An aspartate at the end of a helix sat at the heart of the binding site on CmtR, an HTH-type transcriptional regulator from Actinomycetes. A 117-residue nanobody gathered its CDR1 and CDR2 loops around it, hydrogen-bonding to both its side chain and its backbone.

Target sequence: MVKCETREDALARLGKALADPTRCRILVGLVDGISYPAQLAEHLGLTRSNVSNHLSCLRGCGLVVATYEGRQVHYALADEHLARALSELVKVVLAVDTTQPCLNEVGAST

Starting nanobody: QVQLQESGGGLVQPGGSLRLSCAASGSVSSIDSAGWYRQAPGKQREPVAISGLLGTIYYAEPVKGRFTISRDNAQNKVYLQMNSLKPEDTAVYYCWLRVDLRTRGSWGQGTQVTVSS

Structures and binding effects alike were computed, not measured, with each outcome reflecting how a structure prediction model rated the interface. Numbering is sequential along each chain and follows no antibody scheme.

That aspartate was target D32, distinct from the binder's own D32. Each variant was built on the best design so far, called the template, and all swaps were in the binder.

## Variant 1: I57F+Y58H

In CDR2, I57 only grazed target H43, while Y58 lay against target I34, Q39 and H43 and hydrogen-bonded to E42. The predictions suggested that I57F+Y58H left affinity lower, and it was dropped. No reliable pose emerged. Histidine may have been too short to replace tyrosine's contacts, but neither swap was tested alone.

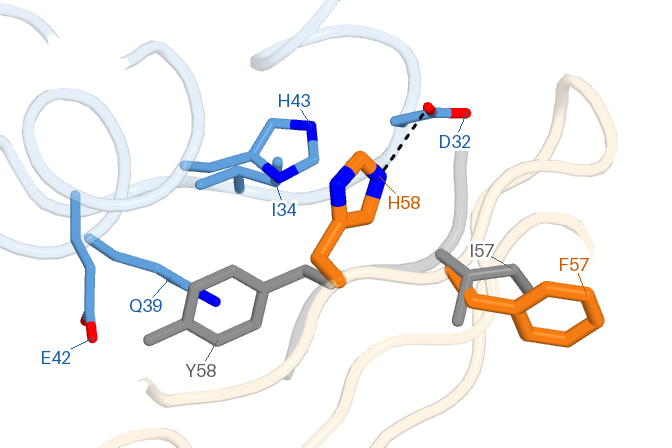
I57F+Y58H, with old side chains in gray, new ones in orange, and target D32, I34, Q39, E42 and H43 in blue. Dashes in these pictures mark polar contacts in a single prediction; the text counts only contacts that most of the models share.

## Variant 2: R102S+T103S

In CDR3, R102 rested on target E80, and T103 had no lasting contact. Predicted binding for R102S+T103S showed a gain, making it the new template. S102 still rested on target E80 and S103 stayed free, so the contacts neither explained the gain nor singled out a swap.

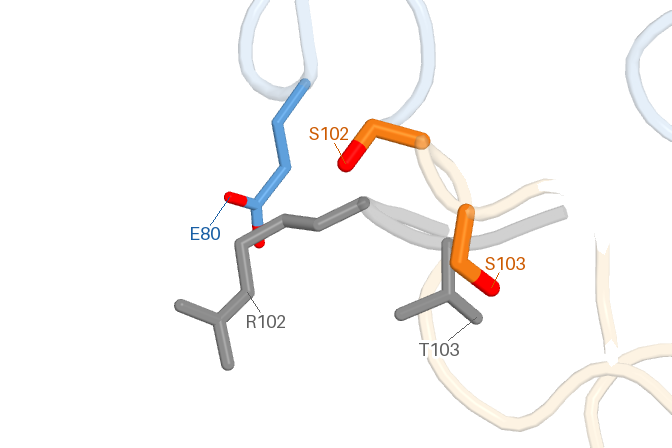
R102S+T103S beside target E80.

## Variant 3: G52K

G52 in CDR2 just brushed target D32. With lysine there, the modelled variant fell far short of the template and was discarded. It had no dependable pose, possibly because a long side chain could not fit where CDR2 approached the target.

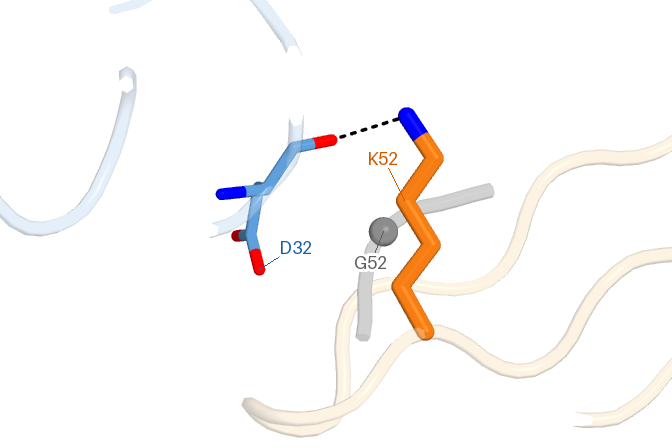
G52K beside target D32.

## Variant 4: R104H

R104 in CDR3 formed a salt bridge with target E69, and both leaned on and hydrogen-bonded to target H74. Judged against the template, the predicted hold of R104H was neither firmer nor looser, so arginine stayed. Histidine kept only the packing against target H74, suggesting that the salt bridge was dispensable here.

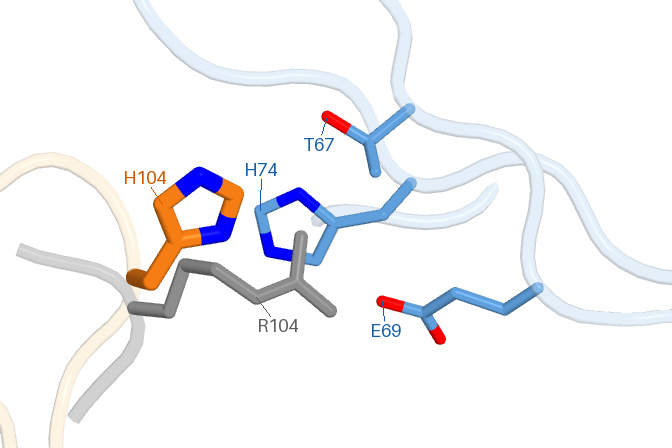
R104H with target T67, E69 and H74.

## Variant 5: T56S

T56 in CDR2 hydrogen-bonded to target D32 and pressed against it and target H43. For T56S, computed affinity was higher than the template's, and the swap was kept. Serine preserved the hydrogen bond without the packing. The hydroxyl was probably the useful part, while threonine's extra methyl may have fitted awkwardly.

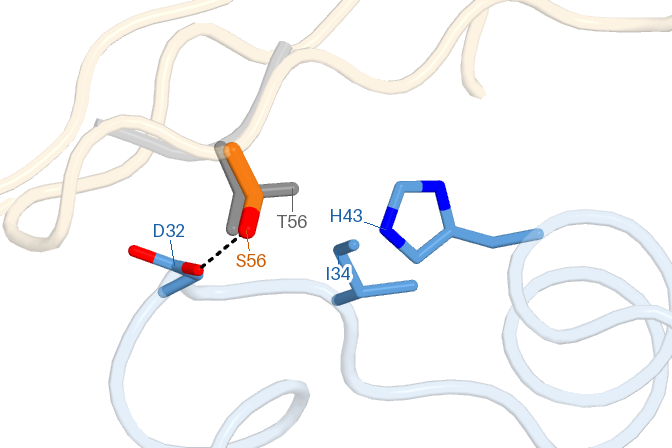
T56S with target D32, I34 and H43.

## Variant 6: D100Q

D100 in CDR3 made glancing contact with target E80 and R84. In silico, the affinity of D100Q was on par with the template, which stayed unchanged. Glutamine skimmed the same pair. With opposite charges nearby, removing the acid may have traded a weak repulsion against a weak attraction.

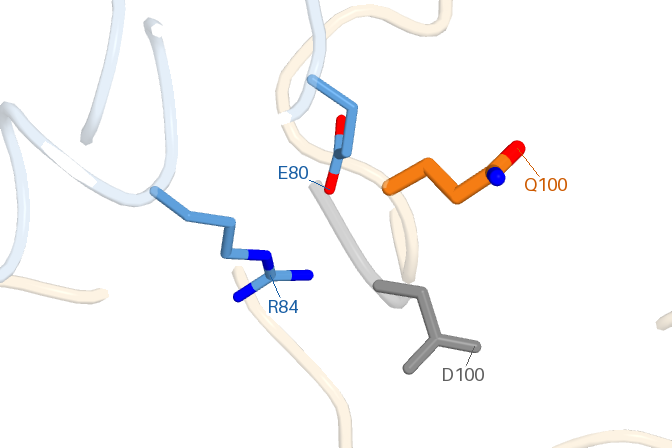
D100Q with target E80 and R84.

## Variant 7: S103R

S103 in CDR3 lightly touched target H74 and A76. S103R appeared to leave predicted affinity where it was and was not adopted. Arginine lay against target V65 and A76 and hydrogen-bonded to the backbone of target A78. The cost of immobilizing a flexible side chain may have offset these new contacts.

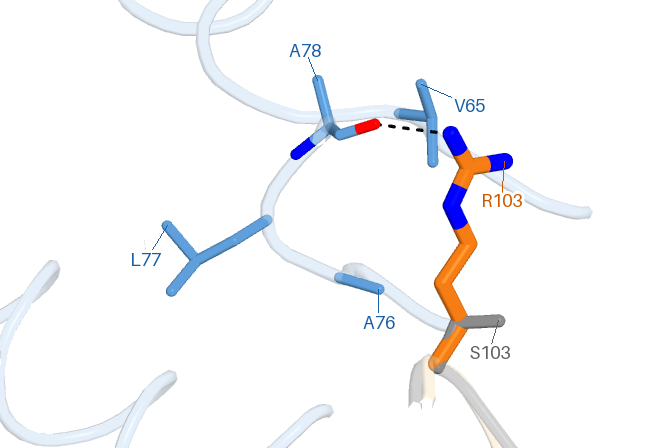
S103R with target V65, A76, L77 and A78.

## Variant 8: G52M

This swap put methionine in place of the CDR2 glycine that grazed target D32. Computed binding showed a large loss relative to the template, so glycine stayed. No trustworthy pose was found. Because methionine is uncharged, bulk seemed a likelier problem than charge for both it and lysine.

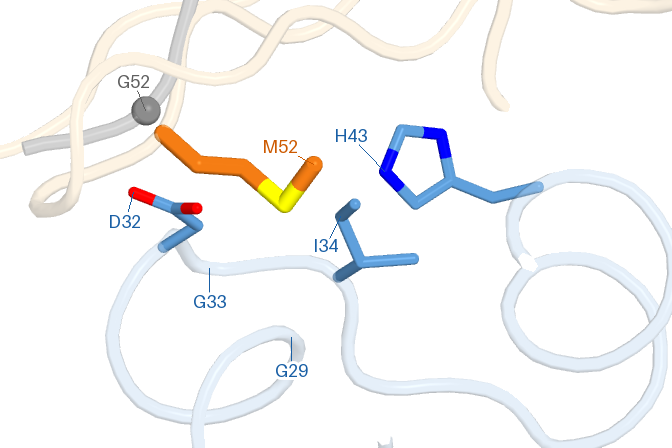
G52M laid onto the earlier design's pose, with target G29, D32, G33, I34 and H43.

## Variant 9: L53F+D100S

L53 in CDR2 hydrogen-bonded through its backbone to target D32, while D100 in CDR3 skimmed target E80 and R84. In the predictions, L53F+D100S outperformed the template and replaced it.

F53 kept that bond, added a backbone-to-backbone bond with target D32, and settled against target V31 and S87. S100 remained peripheral, but the backbones of binder L101 and S102 gained bonds to target E80, and binder D32 came near that same acid. The ring plausibly covered surface that leucine missed, though this pair could not separate the two effects.

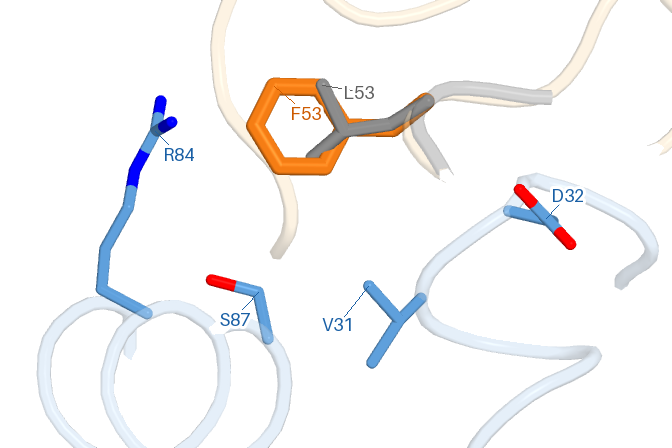
L53F with target V31, D32, R84 and S87.

## Variant 10: G52R

Arginine replaced G52, which still sat at the edge of contact with target D32. The variant's predicted hold was far looser than the template's, and it was set aside. Its pose was uncertain too, consistent with a lack of room for long side chains or a need for glycine's backbone flexibility.

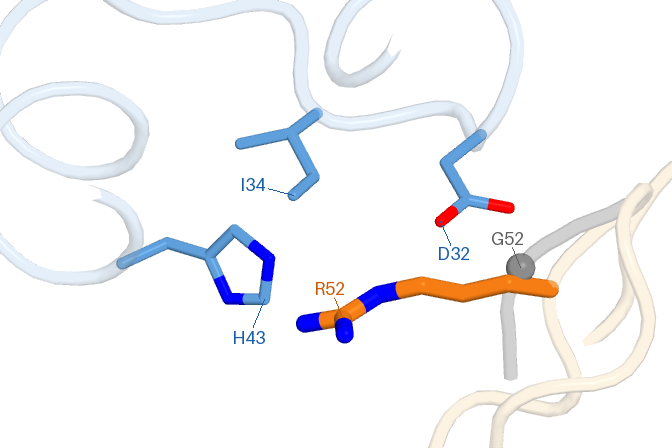
G52R with target D32, I34 and H43.

## Variant 11: L101Y+R104Y

In CDR3, L101 lay on target A83 and R84 and bonded through its backbone to target E80. R104 contacted target H74 and formed a salt bridge with E69. For L101Y+R104Y, modelled affinity was much lower, and the template stood.

Y101 retained only target R84, and Y104 only target H74. Farther away, binder F53 lost its packing against target V31 and its backbone-to-backbone bond with target D32. One or both new rings may have shifted the whole nanobody.

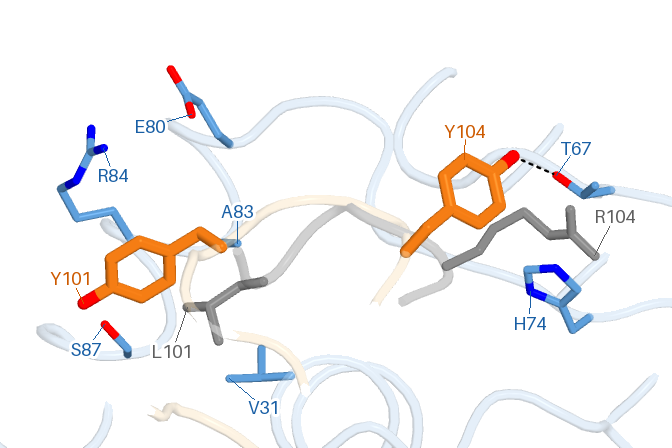
L101Y+R104Y with target V31, T67, H74, E80, A83, R84 and S87.

## Variant 12: R104L

Leucine replaced R104, which lay along target E69 and H74 and paired with the glutamate's charge. In silico, affinity declined relative to the template, so arginine remained.

L104 touched target T67, H74 and A76, and binder S102 reached target D79. The salt bridge vanished, as did the bond from framework Q44 to the backbone of target E69. Since histidine had given up the bridge without penalty on an earlier template, polarity may have mattered more than charge.

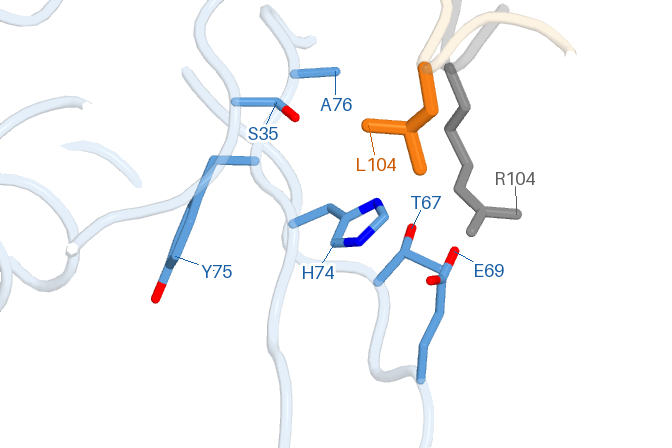
R104L with target S35, T67, E69, H74, Y75 and A76.

## Variant 13: I57N+R98G

I57 in CDR2 brushed target H43, while R98 in CDR3 hydrogen-bonded to the backbones of target L30 and V31. I57N+R98G seemed to leave predicted affinity far lower and was dropped.

N57 still brushed target H43, but G98 made no stable contact, and binder F53 and L101 each lost a backbone bond. Arginine suits the exposed carbonyls at a helix end, making its removal the likelier cause, although the swaps were not separated.

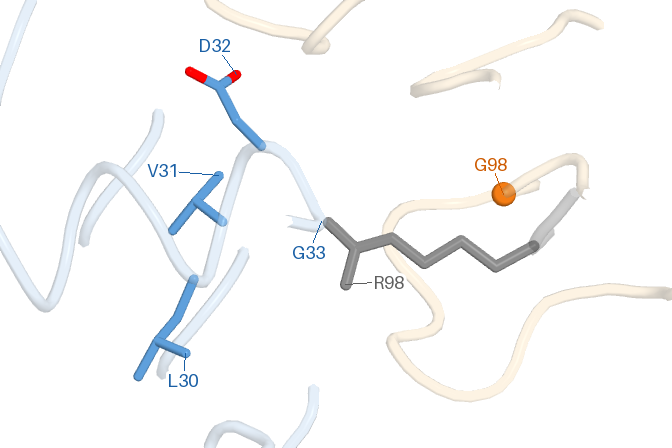
R98G with target L30, V31, D32 and G33.

## Variant 14: D32S

The binder's own D32, in CDR1, formed a salt bridge with target R84 but also sat near the like charge of target E80. Computed binding for D32S showed a gain, and it became the template. Serine had no persistent target contact. Relief from repulsion apparently outweighed the lost salt bridge.

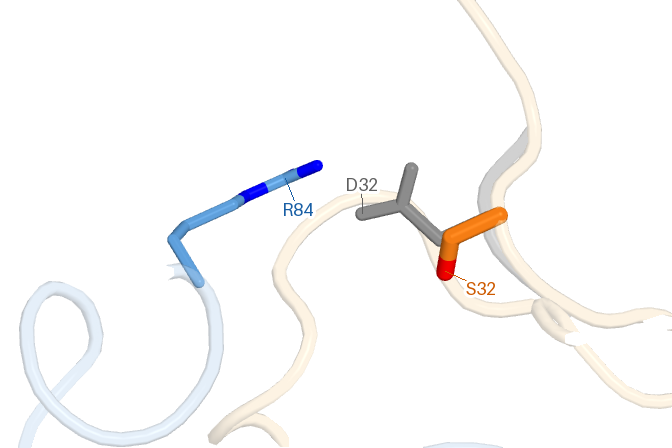
Binder swap D32S beside target R84.

## Variant 15: F53L

F53 in CDR2 rested on target V31 and S87 and bonded through its backbone to target D32. In the predictions, F53L underperformed the template, so phenylalanine stayed.

Leucine lost the packing and the backbone-to-backbone bond, and framework Q44 left target R71. New contacts from binder E61 to target E42 and binder S100 to target E80 evidently did not compensate. This lone reversal supported a contribution from the ring in variant 9.

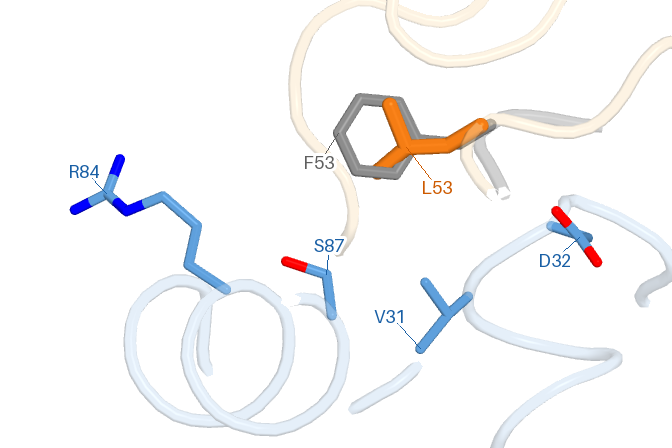
F53L with target V31, D32, R84 and S87.

## Variant 16: S56T+S103T

S56 in CDR2 hydrogen-bonded to target D32, while S103 in CDR3 had no regular partner. Judged against the template, the modelled hold of S56T+S103T was looser, and both serines stayed.

T56 kept its bond, T103 grazed target H74, and binder S102 met target D79. However, binder S33 and Q44 lost their bonds to the backbones of target D32 and E69, respectively. The result agreed with variant 5, though position 103 may have contributed.

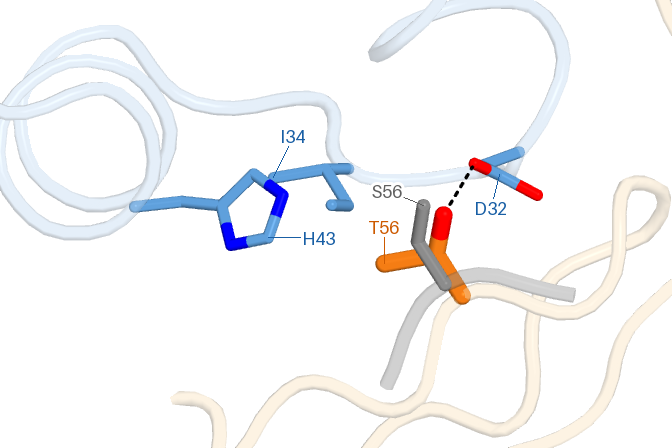
S56T with target D32, I34 and H43.

## Variant 17: F53W+R104Y

F53 in CDR2 engaged target V31, D32 and S87, and R104 in CDR3 engaged target E69 and H74. For F53W+R104Y, predicted affinity was far below the template's, and neither swap was kept.

W53 held its backbone bonds and target V31 but lost S87, while Y104 kept only target H74. Framework Q44 and R45 lost contacts with target E69, R71 and Q72. Both variants containing R104Y fared very poorly, casting suspicion on tyrosine without clearing tryptophan.

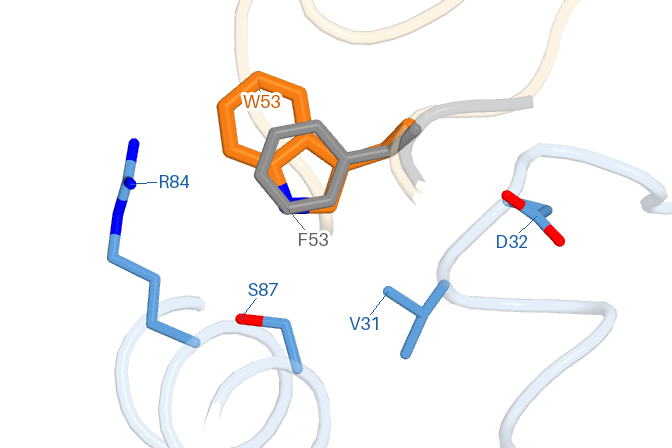
F53W with target V31, D32, R84 and S87.

## The resulting design

The best design was variant 14, carrying D32S+L53F+T56S+D100S+R102S+T103S. Its predicted binding was far better than the starting nanobody's, and its interface was modelled with confidence.

Final sequence: QVQLQESGGGLVQPGGSLRLSCAASGSVSSISSAGWYRQAPGKQREPVAISGFLGSIYYAEPVKGRFTISRDNAQNKVYLQMNSLKPEDTAVYYCWLRVSLSSRGSWGQGTQVTVSS

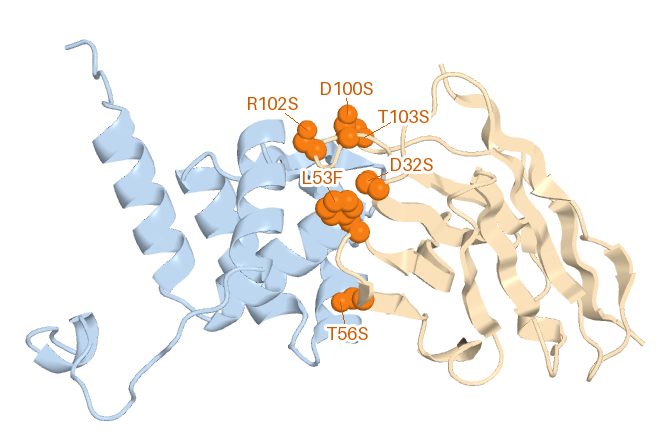
The whole final complex, with the target in pale blue, the binder in pale orange, and side chains that differ from the start as orange spheres.

## What CmtR wanted from a binder

The predictions favored a close fit of CDR2 around target D32: glycine at binder position 52, phenylalanine at 53 against target V31 and S87, and serine's small hydroxyl side chain at 56. Binder L54 supplied hydrophobic packing, Y58 an aromatic face and a bond to target E42, and R98 bonds to the helix end, though none was tested alone.

Near target E80, they favored neutral serine over aspartate at binder position 32. The best design also kept L101 against target A83 and R84, among serines at 100, 102 and 103 whose individual contributions remained unresolved. At binder position 104, arginine or histidine suited target H74, while framework Q44 and R45 held the stretch from target E69 to Q72.

The predictions argued against long side chains at binder position 52, leucine at 53 or 104, and threonine at 56. With less certainty about the swap responsible, they also disfavored combinations that removed Y58 or R98, or introduced W53, Y101 or Y104.